# Mutations in a minibinder against a halobacterial output domain

The target was a halobacterial output domain-containing protein from Natrialbaceae.

Target sequence: MGGNNADDGSVREEYDWSVTRPSIAVIDAVAHAEDVEITDVSSALDTTLYDQVDPDALDTLVSASDHVSISFSVDDYDVQIEGDEVVVSDE

Starting binder sequence: SPKILTIKISVDLKGKILELTITVEADSKDKEKIIEKYKKELEKFFKKIAKSLEKLKKSGKLSEEEVSFKLKKIKISLLLIYKLVKPFFLNN

Structure prediction before any mutation:
Amino acid sequence: MGGNNADDGSVREEYDWSVTRPSIAVIDAVAHAEDVEITDVSSALDTTLYDQVDPDALDTLVSASDHVSISFSVDDYDVQIEGDEVVVSDE
Amino acid sequence: SPKILTIKISVDLKGKILELTITVEADSKDKEKIIEKYKKELEKFFKKIAKSLEKLKKSGKLSEEEVSFKLKKIKISLLLIYKLVKPFFLNN
């Protein structure tokens, strides 16, 4: 789970979809953005993370496709998935 | 901030890039009409891809089998996109 913070204050992480499910990668990236452990993400946010997006559909689409990018909001964050990278930005 | 789902599909067909961007806002008044709109946009995009693949086949750059395989993969991706978008509307 290596990654670089972007210059604009966003969190940027690269993942291996054969090892980590995209839906879990989003939780991990949000944990970095909140500076909490991954197990504390649900406590740190006002919103249940996957009320808005079907995590099984997200996993299948991202893992099976190298031609789709997705972004959605989690609390006050924008989450973007492109290729093997997850980017979390504060709105 | 508004709840927004944005999906970008980018298909590379031997160097030709075909793109579609779908942006869905959670607070839409007429969700059924908007879902139908995006279904039609996905269908149009699939037809555009199929047309481009036929040109590549006619020019000898792709075989019939390669065209069929690419169409199947892209169709699955578009169905998954539709599956992803529909709950976003219904849950907001």
């Amino acid at each position: 789970m290596g990654g670089n913070n972007a210059d604009d204050g966003s969190v940027r992480e690269e993942y291996d979809w054969s090892v980590t499910r995209p839906s879990i990668a989003v939780i991990d990236a949000v944990a970095h953005a909140e500076d909490v452990e991954i197990t504390d993400v649900s406590s740190a946010l006002d919103t249940t993370l996957y009320d808005q997006v079907d995590p099984d559909a997200l996993d299948t689409l991202v893992s099976a496709s190298d031609h789709v990018s997705i972004s959605f909001s989690v609390d006050d964050y924008d989450v973007q998935i492109e290729g093997d990278e997850v980017v979390v930005s504060d709105e | 901030s508004p709840k927004i789902l944005t999906i970008k599909i980018s298909v590379d067909l031997k160097g030709k890039i075909l793109e579609l961007t779908i942006t869905v806002e959670a607070d839409s008044k007429d969700k059924e009409k908007i879902i139908e709109k995006y279904k039609k946009e996905l269908e149009k995009f699939f037809k555009k891809i199929a047309k481009s693949l036929e040109k590549l086949k006619k020019s000898g750059k792709l075989s019939e089998e390669e065209v069929s395989f690419k169409l199947k993969k892209i169709k699955i991706s578009l169905l998954l996109i539709y599956k992803l978008v529909k709950p976003f509307f219904l849950n907001n």

All structures were predicted, and each effect came from comparing modelled interfaces rather than from measurement.

## 1. Leu84Gly/Asn91Asp

This double mutation is expected to reduce affinity. In the binder's second helix, Leu84 had rested against target Val53, Ala57 and Leu58, while Asn91 hydrogen-bonded to the backbone of target Asp51. The mutant could not be placed reliably on the target. Loss of the leucine's hydrophobic surface was a plausible cause, although the two changes were not separated.

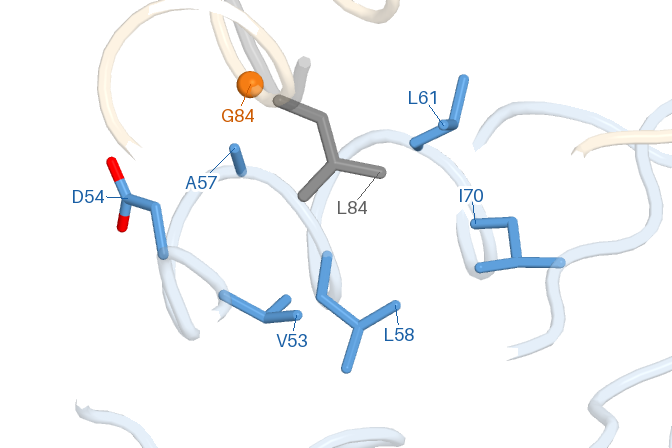
Leu84Gly, overlaid on the earlier pose near target Val53, Ala57 and Leu58, with the old side chain gray, the new residue orange and target residues blue. Each close-up shows one of several predicted models, with close polar atoms joined by dashes; the discussion ignores those that don't recur across predictions.

## 2. Ser1Pro

Proline at the binder's amino terminus is expected to leave affinity essentially unchanged. Neither residue made a lasting target contact, and the starting design remained the parent sequence.

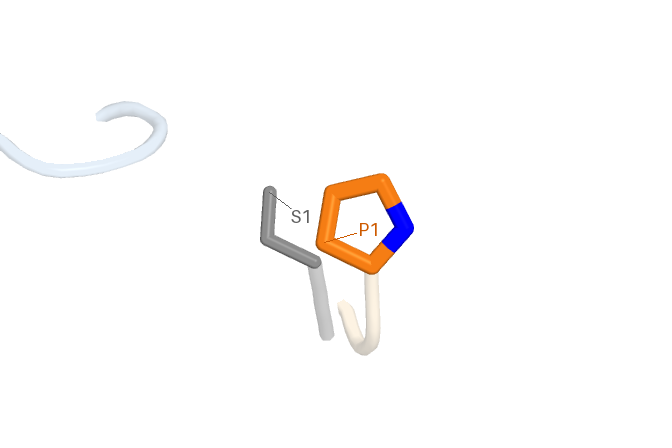
Ser1Pro, with the old binder overlaid on the new pose and no target residue nearby.

## 3. Leu80Ala

Shortening this helix side chain is expected to enhance affinity greatly. Alanine kept the leucine's contacts with target Thr60 and Leu61, while binder Ile76 reached target Ala64 and binder Lys83 left target Ala57. The methyl group may have let the two helices settle together more favorably. This mutant became the parent sequence.

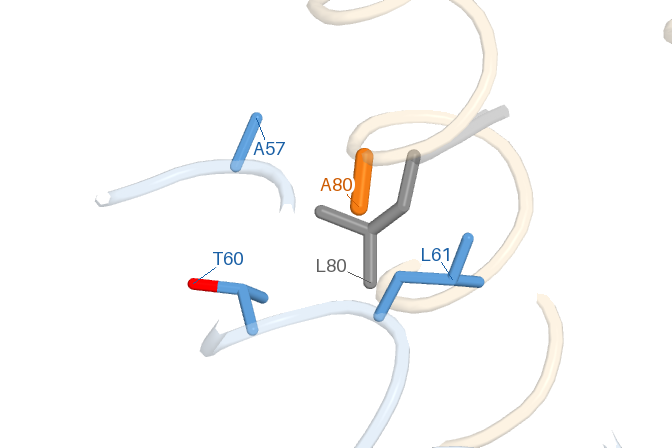
Leu80Ala beside target Ala57, Thr60 and Leu61.

## 4. Ile7Val/Ala80Thr

Together, these mutations are expected to reduce affinity. In the binder's first strand, Val7 touched target Ile70 where isoleucine had touched Leu61, and in the helix Thr80 added target Ala57. Binder Leu84 lost target Leu58, and binder Lys3 lost target Gln52. A β-branched threonine may have fitted poorly between the helices, but either mutation could have been responsible.

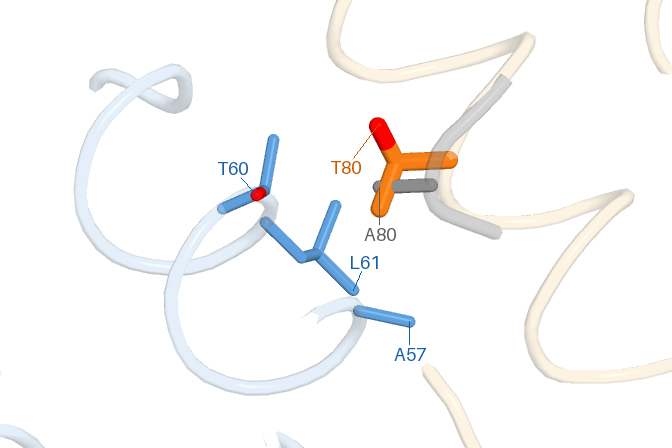
Ala80Thr facing target Ala57, Thr60 and Leu61.

## 5. Ile4Ser/Pro87His

This pair is expected to enhance affinity. Binder Pro87 had only grazed target Gln52, whereas histidine hydrogen-bonded to the backbone of target Tyr50 and lay against Val53 and Asp54. On the binder strand, residue 4 stayed in marginal contact, Lys3 moved to target Ser73 and Asp75, Ile7 gained target Ile70, and Ile9 lost target Val68. Replacing a helix-straining proline with a hydrogen-bonding ring offered one explanation, though it was not tested alone. Both mutations were carried forward.

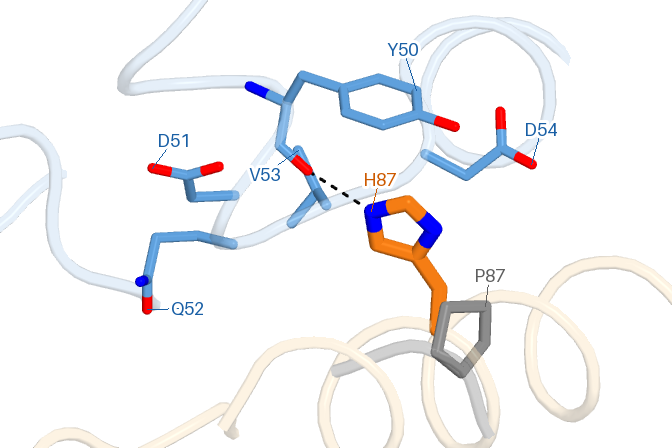
Pro87His with target Tyr50, Asp51, Val53 and Asp54.

## 6. Leu79Lys

No appreciable change in affinity is expected from this mutation. Although next to binder Ala80 in sequence, neither leucine nor lysine engaged the target consistently, which probably made the added charge unimportant.

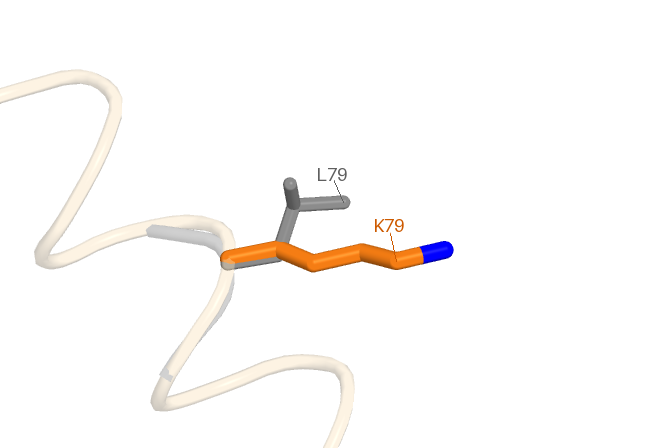
Leu79Lys, with no target residue close enough to show.

## 7. Lys8Gly

Removing this side chain is expected to have little effect on affinity. Binder residue 8 paired with target Ser69 through a main-chain hydrogen bond, which glycine preserved. Binder Ser77 gained a bond to the backbone of target Ala64 without evident benefit, and Lys8 was retained.

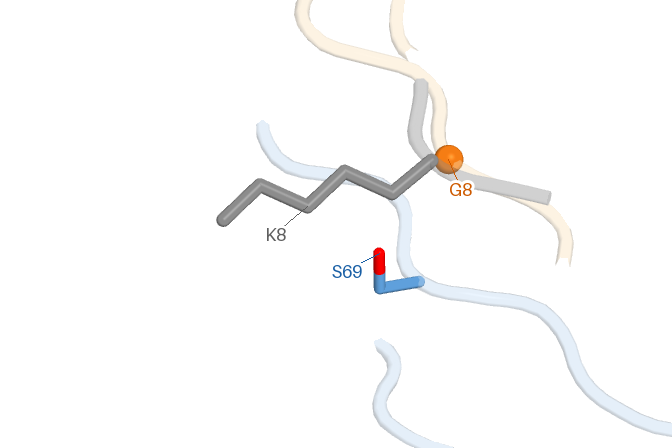
Lys8Gly opposite target Ser69.

## 8. Ile9Leu

The exchange of isomers is expected to enhance affinity. Isoleucine had merely brushed target Ser65 and His67, but leucine packed against target Val68. Branching one carbon farther from the backbone apparently suited the reach to this nonpolar residue. Binder His87 also gained contact with target Asp51, and Leu9 joined the parent sequence.

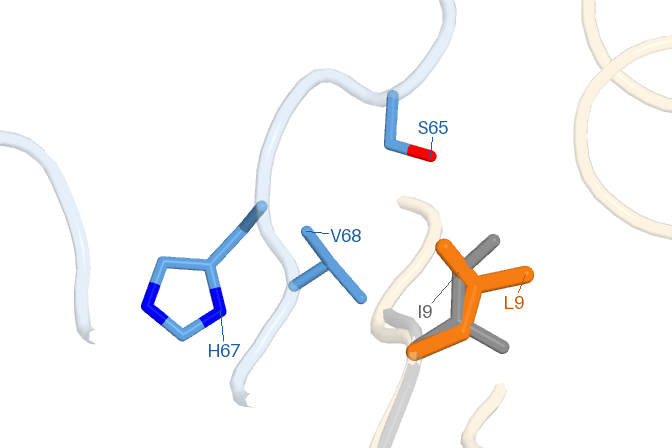
Ile9Leu near target Ser65, His67 and Val68.

## 9. Leu5Phe/Ile81Pro

These mutations are expected to reduce affinity sharply. Phe5 packed against target Val53, Ile70 and Phe72, which leucine had scarcely reached, and Pro81 still met target Leu61. Despite other gains along the strand, binder Ser4 lost its hydrogen bonds to target Ser73. Proline may have distorted the helix, or the aromatic ring may have lifted the strand's end.

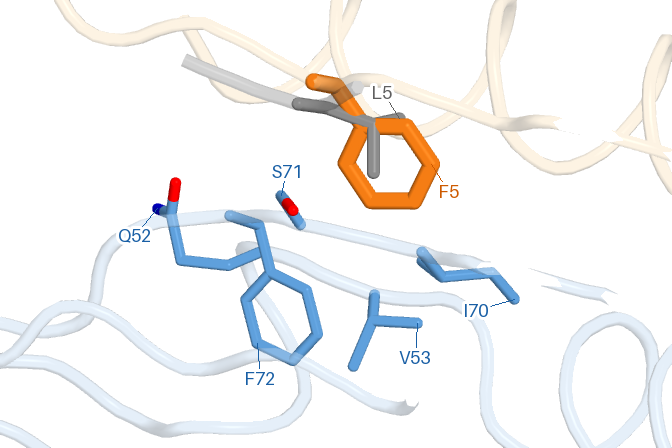
Leu5Phe among target Val53, Ile70 and Phe72.

## 10. Ser77Lys

Lysine at this helix position is expected to reduce affinity. It traded serine's hydrogen bond to target Ser65 for contact with Ala64 and a salt bridge to Asp66. Meanwhile, binder Lys73 and Ile76 lost target Ala64, and binder Leu9 lost target Val68. The ion pair seemingly did not repay the disturbed packing around it.

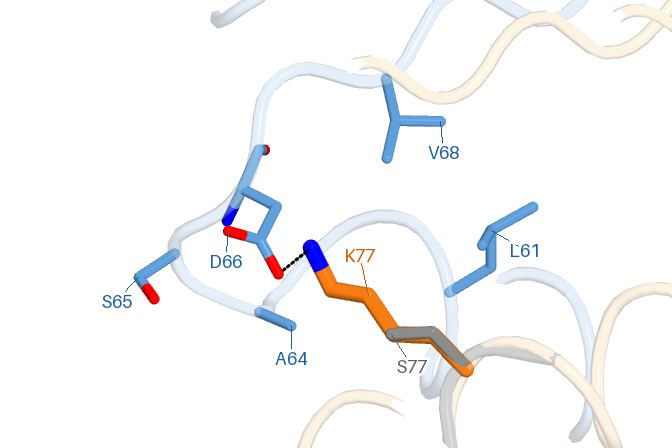
Ser77Lys alongside target Ala64, Ser65 and Asp66.

## 11. Leu9Lys

Reduced affinity is expected for this mutant. Lysine only skimmed target Val68, where leucine had packed, and the bonds between binder Ser4 and target Ser73 disappeared. A charged side chain was probably a poor partner for the valine, consistent with the benefit of leucine's contact there.

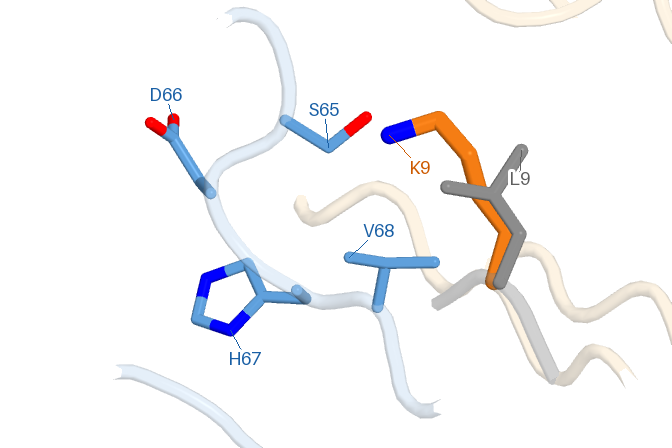
Leu9Lys near target Ser65, His67 and Val68.

## 12. Ser4His/Ala80Tyr

Affinity is expected to stay about the same with this pair. His4 kept the backbone bonds to target Ser73 and added contacts with Ser71, Phe72 and Asp78, while Tyr80 added target Ala57. However, binder Leu84 lost target Val53, and binder His87 lost its bond to target Tyr50. Gains and losses may have cancelled, so a bulky residue 80 was not ruled out. Neither mutation was kept.

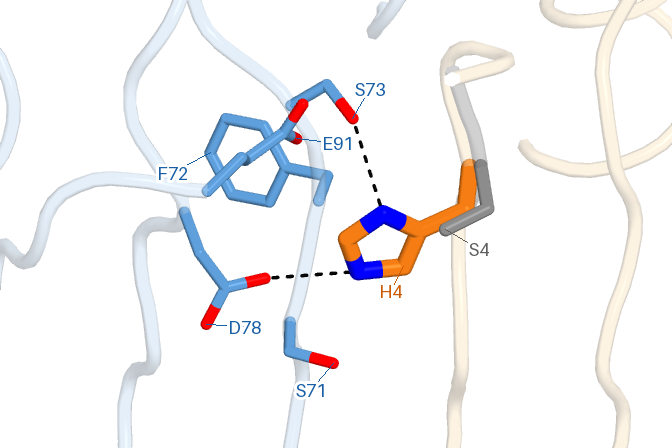
Ser4His with target Ser71, Phe72, Ser73 and Asp78.

## 13. Lys3Ser

This loop mutation is expected to be neutral for affinity. Lysine had leaned on target Ser73, which serine hardly reached, suggesting that the contact contributed little.

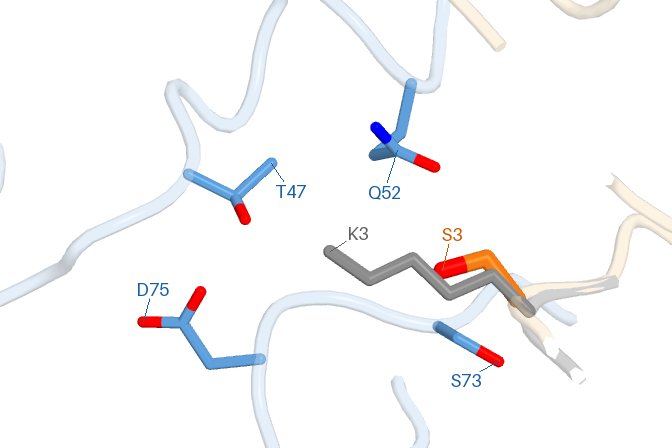
Lys3Ser near target Gln52, Ser73 and Asp75.

## 14. Leu5Lys

Introducing a charge here is expected to reduce affinity. Leucine had lain loosely by target Val53, Ile70 and Phe72, whereas lysine met target Gln52 and the binder shifted. Binder Lys8 and Ser10 now paired with target Ser71 and Ser69, a slip of two residues, and binder Ser4 lost target Ser73. Keeping the charge out of a hydrophobic patch may have driven the rearrangement.

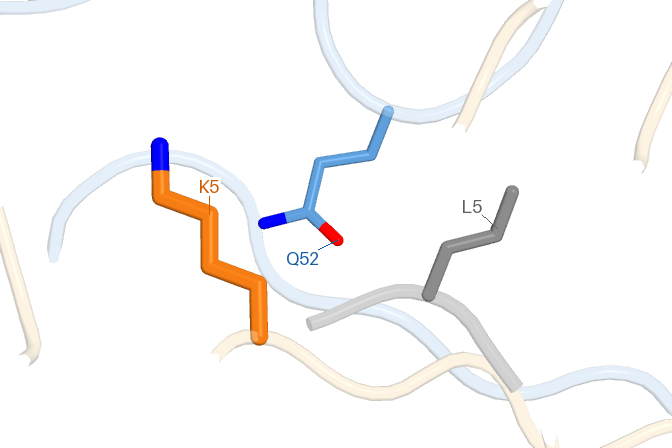
Leu5Lys and target Gln52, with the old binder overlaid on the new pose.

## 15. Ile7Leu/Ile81Val

These conservative mutations are expected neither to enhance nor to reduce affinity appreciably. Leu7 maintained the contact with target Ile70, and Val81 that with target Leu61. Both sites appeared to tolerate a related aliphatic residue, at least in combination.

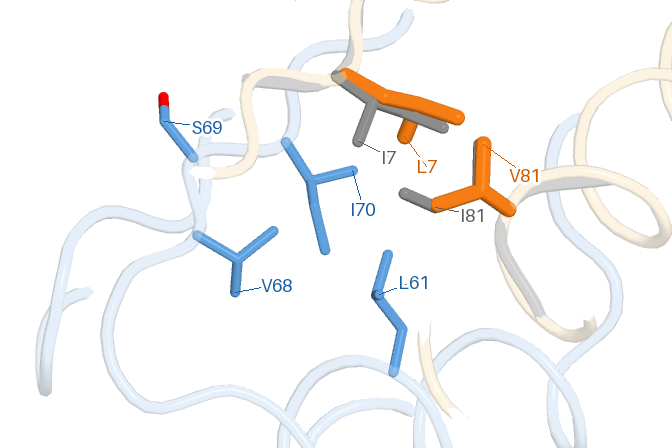
Ile7Leu/Ile81Val beside target Leu61, Val68 and Ile70.

## 16. Ser4Pro/Leu9Val

The combination is expected to reduce affinity. Proline, which has no amide hydrogen, lost the backbone bonds to target Ser73, and the shorter valine fell short of target Val68. Either loss could have mattered, and new contacts, including a salt bridge from binder Lys3 to target Asp78, did not compensate.

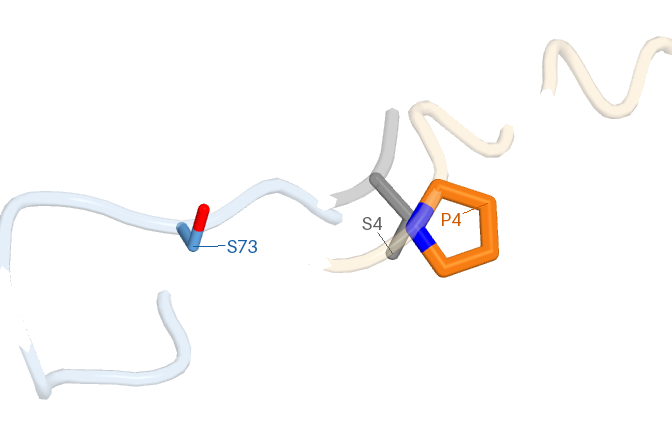
Ser4Pro opposite target Ser73.

## 17. Pro2Ile

Little change in affinity is expected here. Both residues sat at the fringe of the interface, in glancing contact with target Ser73, and the parent sequence stood.

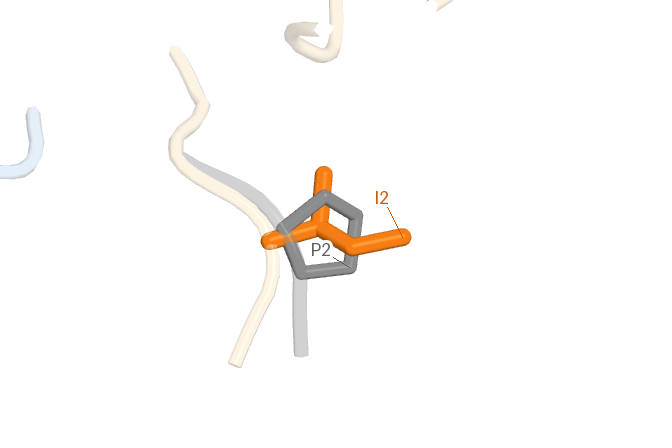
Pro2Ile, with no target residue within drawing distance.

## What the predictions favor

The best design carried Ile4Ser/Ile9Leu/Leu80Ala/Pro87His. Its interface was modelled with confidence, and its predicted affinity was far higher than that of the starting binder.

Final binder sequence: SPKSLTIKLSVDLKGKILELTITVEADSKDKEKIIEKYKKELEKFFKKIAKSLEKLKKSGKLSEEEVSFKLKKIKISLLAIYKLVKHFFLNN

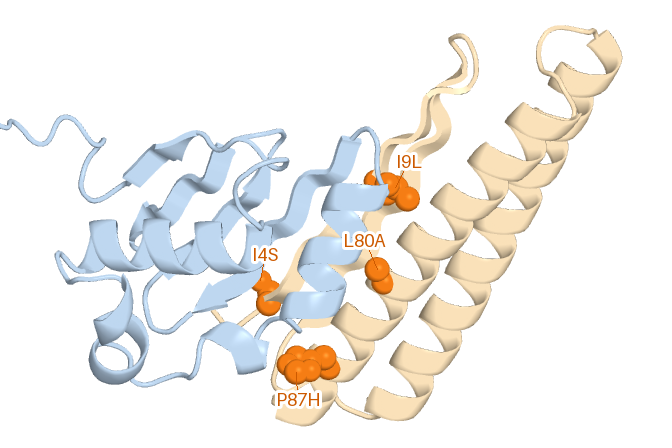
The final complex, with the target pale blue, the binder pale orange and the side chains that differ from the start as orange spheres.

The predictions favored a binder that met this target with both a strand and a helix. Binder residues 4, 6, 8 and 10 paired through their backbones with target Ser73, Ser71, Ser69 and His67. Between them, the strand did best with aliphatic side chains at positions 5 and 7, the latter against target Ile70, and leucine at 9 against target Val68.

On the binder helix, the favored arrangement set Ala80, an aliphatic residue 81 and Leu84 around target Leu61, with Leu84 also covering target Val53, Ala57 and Leu58. Hydrogen bonds flanked this nonpolar core, from binder Ser77 to target Ser65 and from binder His87 to the target backbone at Tyr50 and Asp51.

The models argued against lysine at binder positions 5, 9 and 77. Proline at 4 or 81 and glycine at 84 also looked unfavorable, though each appeared only in a double mutant. Added contacts, even salt bridges, brought no predicted advantage when they came at the expense of strand pairing or of several packing contacts nearby.